# Substitutions in a minibinder against methionine aminopeptidase

The target was a methionine aminopeptidase from Planctomycetota, a member of the enzyme family that removes the initiator methionine from new proteins. The site consisted mostly of loops, including a glycine- and proline-rich stretch and a histidine-bearing patch, with a small contribution from strands. All structures and binding outcomes described here were computed, not measured.

Target sequence: MAIVIRSSREIAKVKESGMIVGEVLSKMKNTARLGMSTAELNEIAEQVLKDTGSVGLFKGVDGGPGVRPFPAVTCISINEQVVHGIPSPKRLLAEGDIVSVDFGVKRGGYCGDAATTFGIGRVSSDKQHLMDVTRKVLDIAVEMIRPGIRWSRIAAKMQQAAESAGCSVVRDLVGHGIGTELHADPQVPNYAGWGSNMSDFTLKQGMIIAVEPMITLGGYKIRTLNDGWTVVTADGSPAAHYEHTIAVVKDGCEVLTLN

Starting binder, 79 residues: MSEDERRRLEALKEALAPFMARDLQSARQALFYNMGFLSPEARRELIAFFEEQQRSPDPRTRRNAAALEAWLRREGARR

The two are predicted to dock like this:
Amino acid sequence: MAIVIRSSREIAKVKESGMIVGEVLSKMKNTARLGMSTAELNEIAEQVLKDTGSVGLFKGVDGGPGVRPFPAVTCISINEQVVHGIPSPKRLLAEGDIVSVDFGVKRGGYCGDAATTFGIGRVSSDKQHLMDVTRKVLDIAVEMIRPGIRWSRIAAKMQQAAESAGCSVVRDLVGHGIGTELHADPQVPNYAGWGSNMSDFTLKQGMIIAVEPMITLGGYKIRTLNDGWTVVTADGSPAAHYEHTIAVVKDGCEVLTLN
Amino acid sequence: MSEDERRRLEALKEALAPFMARDLQSARQALFYNMGFLSPEARRELIAFFEEQQRSPDPRTRRNAAALEAWLRREGARR
Repeated sequence: MAIVIRSSREIAKVKESGMIVGEVLSKMKNTARLGMSTAELNEIAEQVLKDTGSVGLFKGVDGGPGVRPFPAVTCISINEQVVHGIPSPKRLLAEGDIVSVDFGVKRGGYCGDAATTFGIGRVSSDKQHLMDVTRKVLDIAVEMIRPGIRWSRIAAKMQQAAESAGCSVVRDLVGHGIGTELHADPQVPNYAGWGSNMSDFTLKQGMIIAVEPMITLGGYKIRTLNDGWTVVTADGSPAAHYEHTIAVVKDGCEVLTLN
Repeated sequence: MSEDERRRLEALKEALAPFMARDLQSARQALFYNMGFLSPEARRELIAFFEEQQRSPDPRTRRNAAALEAWLRREGARR
């Protein structure tokens, strides 16, 4: 496991990208309206990339054999869609939807990545509860991250918070190290008790990680749709996704993707 | 390669093997979500695994393994 330790200057470069991401997500949340298509929502991110001269990280990602490259600069995932939903002019935002938007930027050689979930109009109490729990799970990580703590300790508290609230933690998708590449060591799971499938790690000053809980109202099992990208809950239950890019600093952490 | 890294690589191979002939999408997904965490040495060993799968008597396994190997090499060259 080759976890890169970043200097203060490198952290500042990641933060420049992260602040663009945070600004875009905030603008998407504030602009989203009943009847707007997910393609129209994606155009907000496209315009900011153009205006800032930044590179979107998701468009053109190679999904492997039999799958076209990801066609948009954002992932927009609605209700039972966990992640990697494809923006479409035919997918309209409806009353009571919960919408997860995920966006990544590379600027000056450094990557920022974040996601947020928000409701359209009046959402059910269960969906509001899900979004509140998922945000709390991410907040727990932000509160606990500091040099010297093992990630498994934080992941256990994240999982406990979700499960105590009657929700489930998606297991087959994890957070990740980030810096000059979007995905790098370490894997950053949102749950504990991995056995031999993943390695634990001790947080050190200068690490940068994307922490991204994906929480469901039902079971934790997921599947990918035939488009090769869109991940849904296997049981059709709603999911919410929140993510920050976070630097480990002296005595705590710095969230690099705040708006 | 560390002992932990060896375990993750063997777990990935075990996850891939049952899908090679009949479920390219599941094999592709397993690789997609893991390839960013592979060291150069682990990547080379996974390529060797796909090369071995290309000697399978099953033509679907051979074709799918070749496609996954080519993808893994493209991703490695980008880095």

Each mutant was compared with the parent sequence, meaning the best binder up to that point. All substitutions were in the binder.

## The central helix and the loop after it

The first mutant was Arg8→Leu + Asn34→Pro + Phe37→Tyr + Arg78→Glu. Arg8 had rested on target Asn197 and Met198, and loop residue Phe37 on target His176 and Ala184 through Gln187. Asn34 had grazed target Gln187, while Arg78 had no stable partner. The set was predicted to be severely damaging, and no reliable binding pose emerged. Proline may have distorted helix 2, but its effect could not be separated from the others.

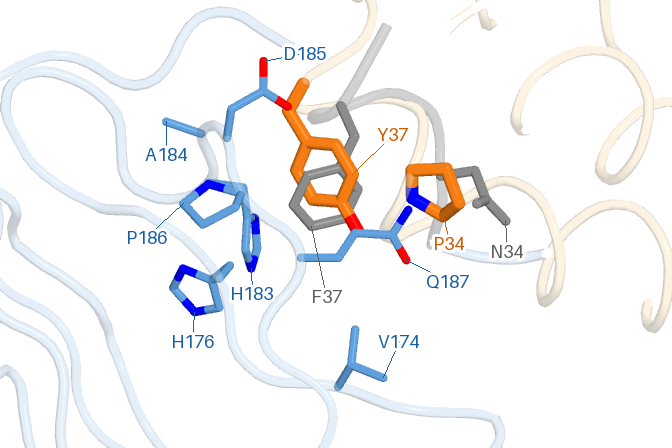
Phe37→Tyr and Asn34→Pro near target His176 and Gln187, with old side chains gray, new ones orange and target residues blue. Each close-up shows one of several predicted models, with close polar atoms joined by dashes; a bond that most other predictions lack is treated as absent in the text.

Tyr33→Arg replaced a helix 2 residue that hydrogen-bonded to target His84 and lay against both it and Leu173. This was expected to hurt greatly. The binder could not be placed with confidence, perhaps because a flexible, charged chain suited the leucine surface less well than a ring.

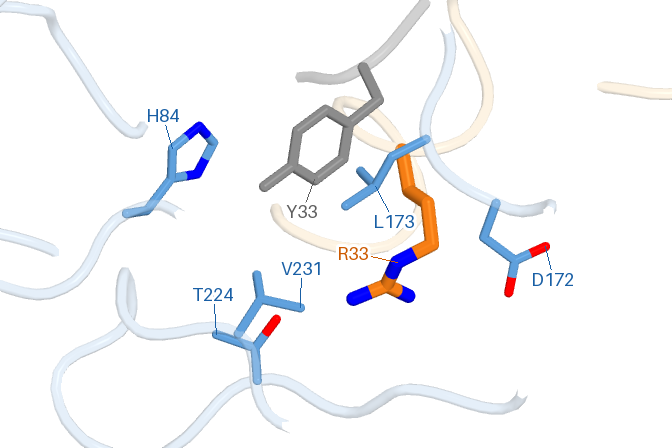
Tyr33→Arg, overlaid on the parent pose, near target His84 and Leu173.

Next came Arg7→Lys + Leu24→Phe + Phe37→Glu + Arg79→Met. Besides Phe37 in the histidine patch, these positions had brushed target Ser196 (Arg7), covered target Pro65 (Leu24) and hydrogen-bonded to the target His183 backbone (Arg79). Predicted binding diminished sharply, leaving no credible pose. Exchanging the Phe37 ring for a charge was one plausible cause.

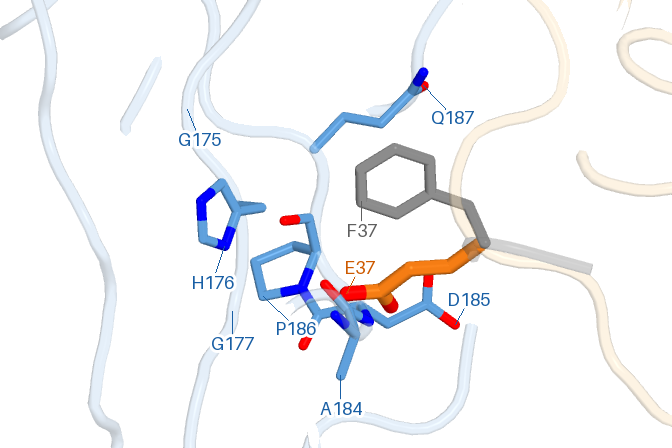
Phe37→Glu, overlaid on the parent pose, near target His176 and Pro186.

Leu24→Ile + Phe32→Met + Tyr33→Ala + Arg78→Lys altered the Pro65 and His84 contacts just described, along with Phe32, which sat against target Val61, Gly63 and Trp229. The combination was predicted to be highly damaging. Its placement was uncertain, possibly because helix 2 had lost neighboring aromatic rings together.

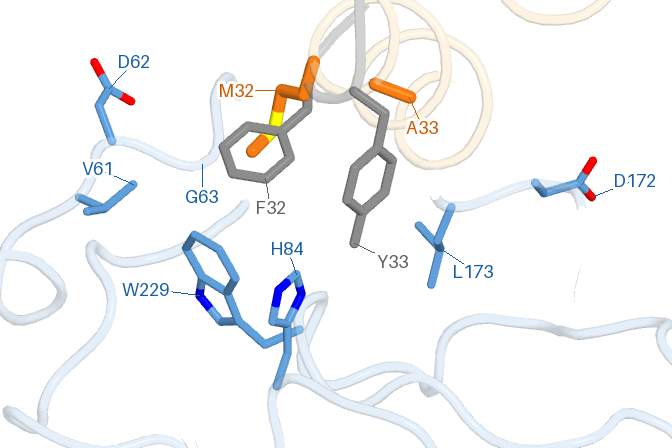
Phe32→Met and Tyr33→Ala, overlaid on the parent pose, near target Trp229 and Leu173.

## Around the target's Asp62 and His183

Trp71→Phe changed the helix 4 residue lying across target Asp62, Gly63, Gly64 and Pro65. A large loss of binding was predicted, with no dependable pose, and the starting sequence remained the parent. Glycines leave backbone exposed, which the broad indole probably covered better than a phenyl ring.

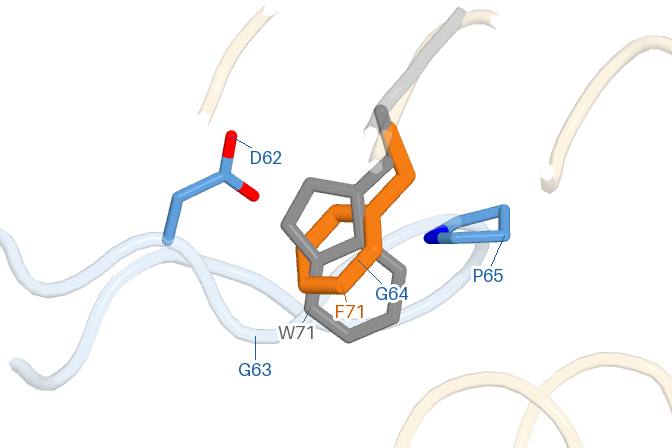
Trp71→Phe, overlaid on the parent pose, beside target Asp62 through Pro65.

Gly36→Tyr added a side chain where the binder's loop had only skimmed target His183, Ala184 and Asp185. It was predicted to be advantageous and became the parent sequence. Tyr36 settled against His183, suggesting that the ring used previously uncovered surface. That apparently outweighed losses elsewhere: binder Tyr33 gave up its hydrogen bond and packing with target His84, and binder Arg28 its packing on target Gly63.

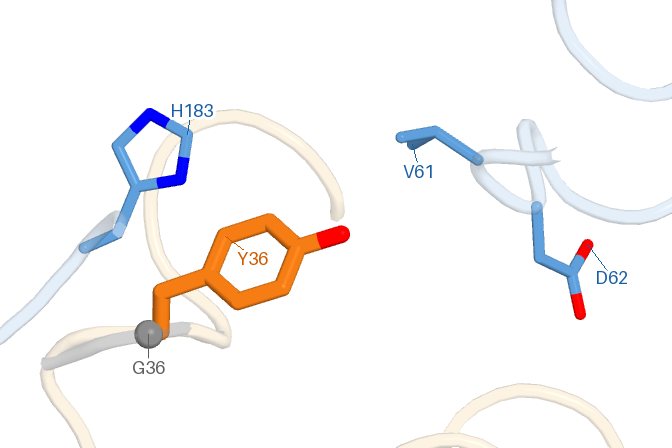
Gly36→Tyr near target His183, Val61 and Asp62.

Trp71→Phe was then made in this parent, where the tryptophan also hydrogen-bonded to the side chain and backbone of target Asp62. The substitution was expected to hurt substantially. Phe71 still covered the same stretch but lacked a hydrogen-bond donor. Binder Tyr33 regained target His84 and binder Phe32 regained target Gly63, evidently without making up for the indole.

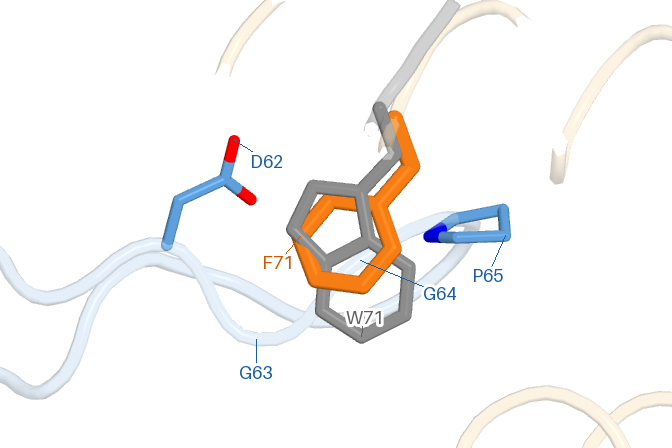
Trp71→Phe beside target Asp62, Gly63, Gly64 and Pro65.

Ala70→Glu changed an adjacent helix 4 position with no persistent target contact. It was predicted to be tolerated, with little change, and was not retained. Glu70 also found no partner. Binder Trp71 lost its bond to the target Asp62 backbone, so that bond alone seemed to matter little.

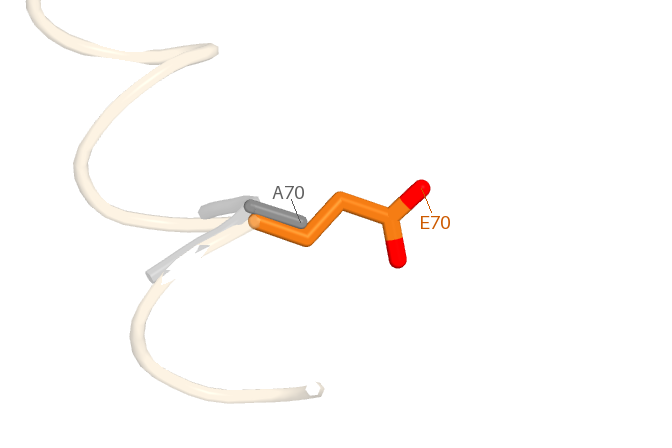
Ala70→Glu, with no target residue close enough to draw.

## From the target's Pro65 to its Thr224 strand

In Asp4→Lys + Leu24→Ala + Arg28→Thr + Leu68→Ile, the original Asp4 had hydrogen-bonded to target Ser199, and both leucines had touched target Pro65. Arg28 had bonded to the backbones of target Gly63 and Gly228 while lying along Gly64, Pro65 and Val67. The mutant was predicted to diminish binding greatly.

Ala24 and Thr28 reached only Pro65, while Lys4 and Ile68 scarcely met their former partners. Binder Gln25 gained target Val67, but binder Arg8 left target Asn197 and Met198, and binder Trp71 lost its backbone bond. Threonine was presumably too short to bridge the target's loops, though the damage may have been shared.

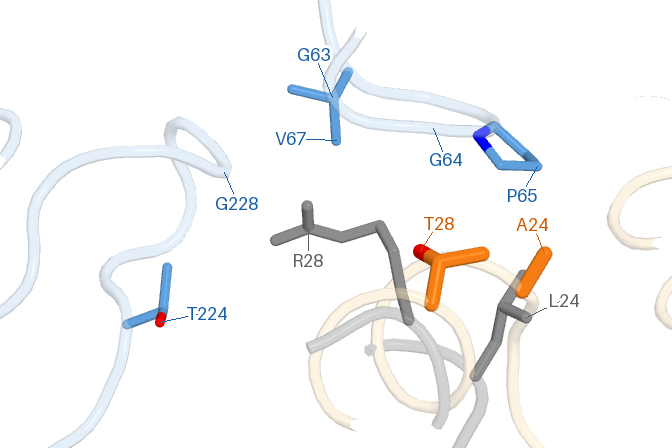
Arg28→Thr and Leu24→Ala near target Gly63, Pro65 and Gly228.

Gln25→Asn shortened a helix 2 residue that, in this parent, only lightly touched target Thr224, Leu225 and Gly228. The prediction was essentially neutral, and the parent was kept. Asn25 made the same faint contacts, consistent with a loose fit that accepted either amide.

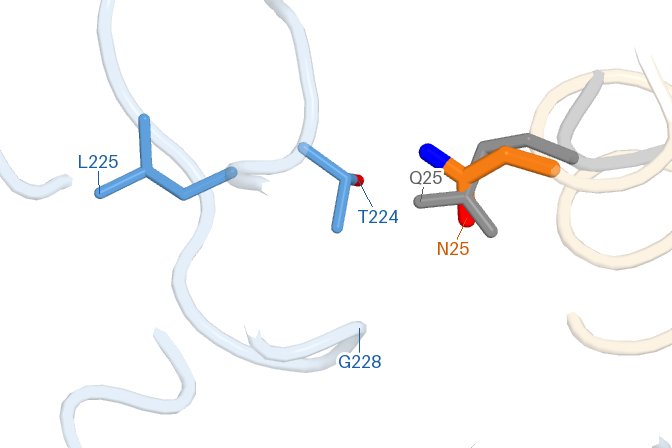
Gln25→Asn near target Thr224, Leu225 and Gly228.

Gln25→Glu placed a negative charge at the same lightly engaged position. This was predicted to be very damaging. Glu25 grazed only Thr224, and binder Arg8 lost target Asn197 and Met198. A carboxylate may have been unwelcome near backbone carbonyls, although the local contacts did not explain so large an effect.

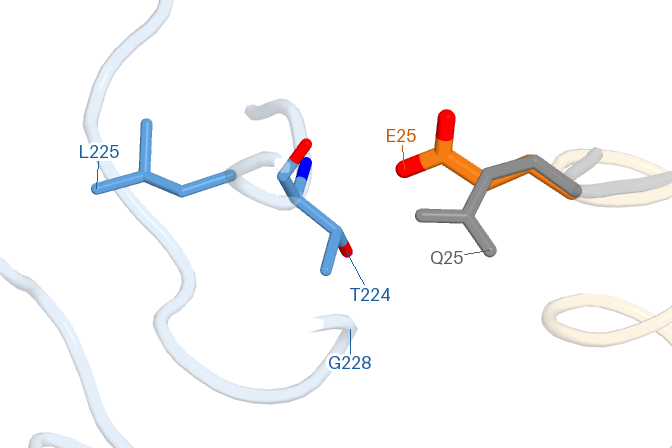
Gln25→Glu near target Thr224, Leu225 and Gly228.

## The aromatic cluster and flanking helices

Ala11→Gly + Tyr36→Gly + Phe37→Gln + Arg74→Ser replaced both loop rings facing the histidine patch. Ala11 had brushed target Ser196 and Asn197, and Arg74 had formed a salt bridge with target Asp62. The substitutions were expected to hurt badly, and gave no trustworthy pose. Gly36 had been compatible with a pose in the starting design, so that reversion alone was an unlikely explanation.

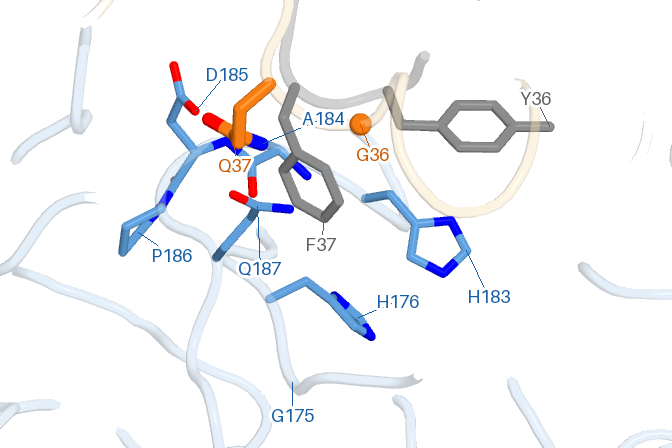
Phe37→Gln and Tyr36→Gly, overlaid on the parent pose, near target His176 and His183.

Arg28→Leu + Tyr33→Ile + Arg74→Glu + Arg78→Leu involved the Arg28 backbone bonds, the Tyr33 contact with target Leu173, and the Arg74 salt bridge to target Asp62, which Arg78 also grazed. Binding was predicted to fall steeply. No convincing pose remained. Leucine could not supply arginine's hydrogen bonds, and Glu74 may have repelled Asp62, but neither effect was isolated.

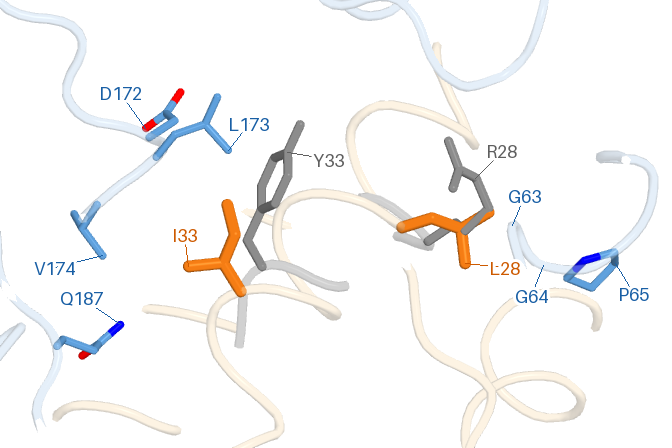
Arg28→Leu and Tyr33→Ile near target Gly63, Pro65 and Leu173.

Phe32→Asp changed the ring that lay against target Val61 and Trp229. The predicted damage was severe. The binder had no well-defined placement, probably because a short, charged group was costly to bury against these hydrophobic residues.

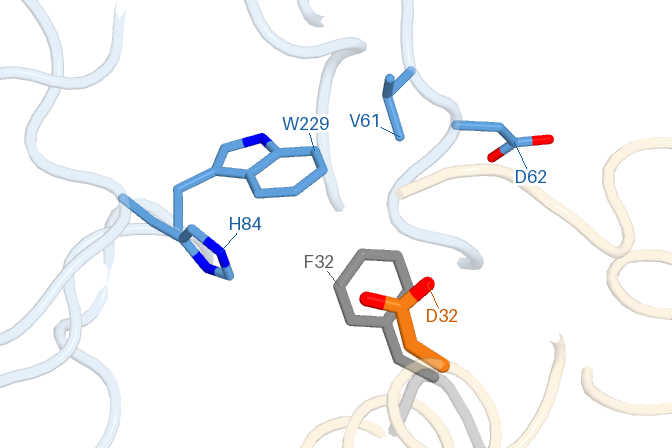
Phe32→Asp, overlaid on the parent pose, near target Val61 and Trp229.

The next mutant carried Arg7→Gln + Gln29→Met + Arg60→Gln + Ala70→Glu. Arg7 had skimmed target Ser196, Gln29 had both hydrogen-bonded to and rested on target Thr224, and Arg60 and Ala70 had no lasting contacts. Together they were predicted to boost binding, and all entered the parent sequence.

Gln7 now lay against Ser196, and Met29 stayed on Thr224 without the hydrogen bond. Binder Gln25 gained packing on Thr224 and a bond to the target Leu225 backbone. Methionine may have suited the threonine methyl group, but no single substitution could be credited. Ala70→Glu alone had been neutral.

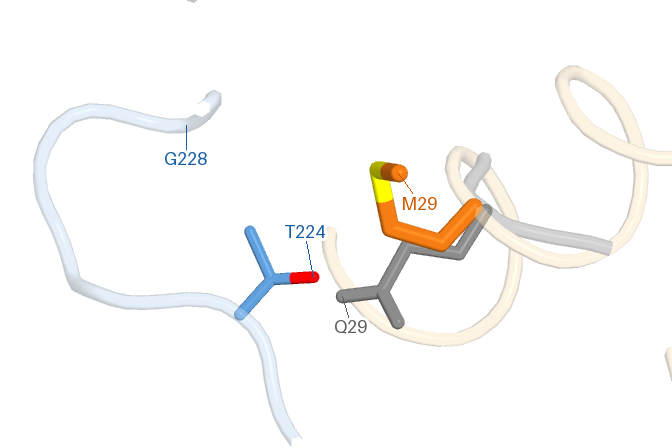
Gln29→Met near target Thr224 and Gly228.

## The histidine patch and glycine-rich loop

Phe37→Glu, now on its own, replaced the ring nestled among target His176, Ala184, Pro186 and Gln187. It was expected to hurt considerably, and no secure pose was found. The patch appeared to favor a nonpolar ring, and nearby target Asp185 may have disfavored another acid.

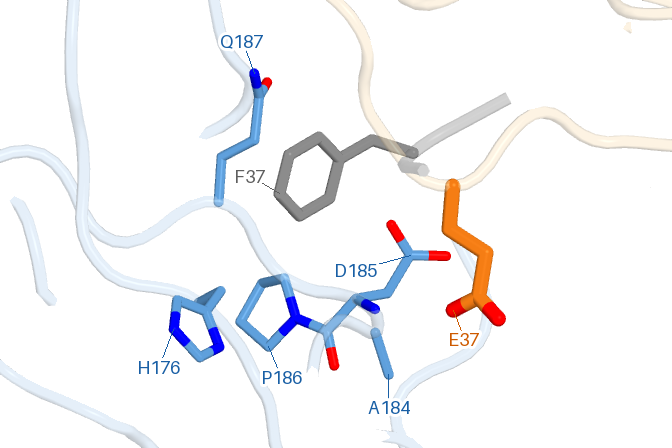
Phe37→Glu, overlaid on the parent pose, near target His176, Asp185 and Pro186.

Trp71→Phe was revisited in the current parent, whose tryptophan spanned target Asp62 through Pro65 without hydrogen bonds. The mutant was predicted to diminish binding markedly. The pose shifted, and Phe71 touched only Gly63 and Gly64. Across all three backgrounds, ring size was therefore a more consistent explanation than hydrogen bonding.

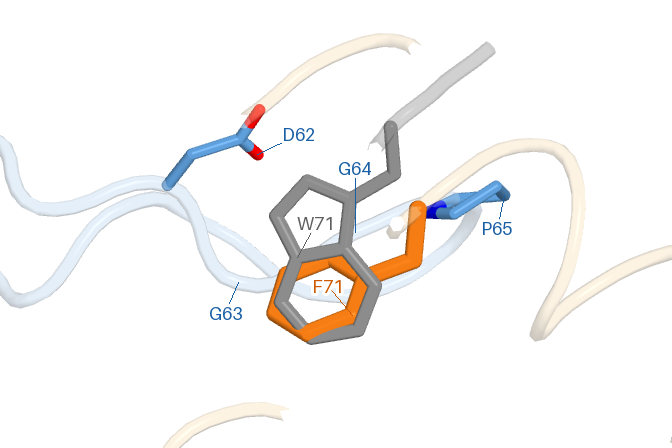
Trp71→Phe beside the target loop from Asp62 to Pro65.

Arg28→Lys kept the positive charge of the residue linking the backbones of target Gly63 and Gly228. It was predicted to be strongly damaging. No confident placement survived, suggesting that lysine's compact amine could not reproduce the reach and multiple donors of the flat guanidinium group.

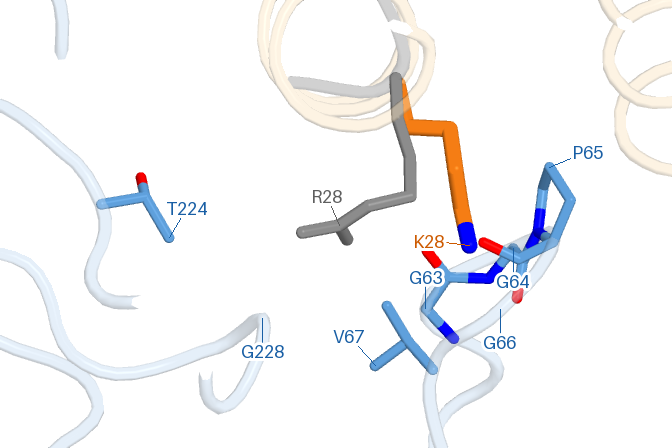
Arg28→Lys, overlaid on the parent pose, near target Gly63, Pro65 and Gly228.

## What the target favored

The best design carried Arg7→Gln + Gln29→Met + Gly36→Tyr + Arg60→Gln + Ala70→Glu. It was predicted to bind far better than the start, with a confidently modelled interface.

Final sequence: MSEDERQRLEALKEALAPFMARDLQSARMALFYNMYFLSPEARRELIAFFEEQQRSPDPQTRRNAAALEEWLRREGARR

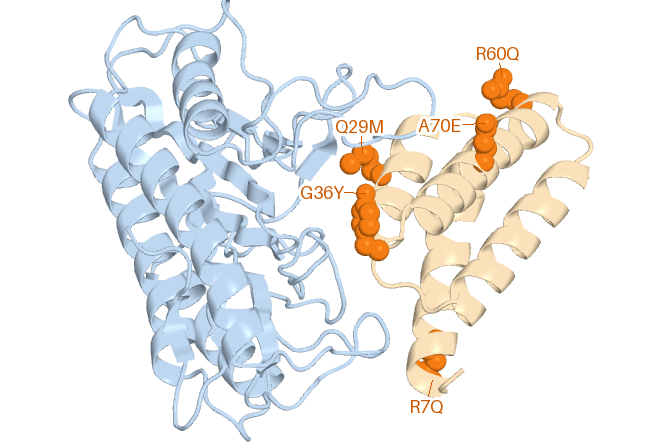
The final complex, with the target pale blue, the binder pale orange and side chains differing from the start as orange spheres.

The predictions favored aromatic binder residues at the core: Phe32 on target Val61 and Trp229, Tyr33 on Leu173, Tyr36 on His183, and Phe37 between His176 and Pro186. The target's glycine-rich loop preferred the full indole of binder Trp71, and arginine at binder position 28 to bridge the Gly63 and Gly228 backbones.

Other binder features were less directly tested. Leu24, Ala67 and Leu68 surrounded target Pro65, Met29 covered target Thr224, and Gln7 and Arg8 met the target's Ser196 to Ser199 stretch. Arg74 and Arg78 formed salt bridges with target Asp62 and Glu181, respectively. Position 25 accepted either neutral amide, and position 70 accepted glutamate.

The predictions argued against acids at binder positions 25, 32 and 37, arginine at 33, and even the seemingly conservative Arg28→Lys and Trp71→Phe. They favored preserving those anchors while adding contact beside them.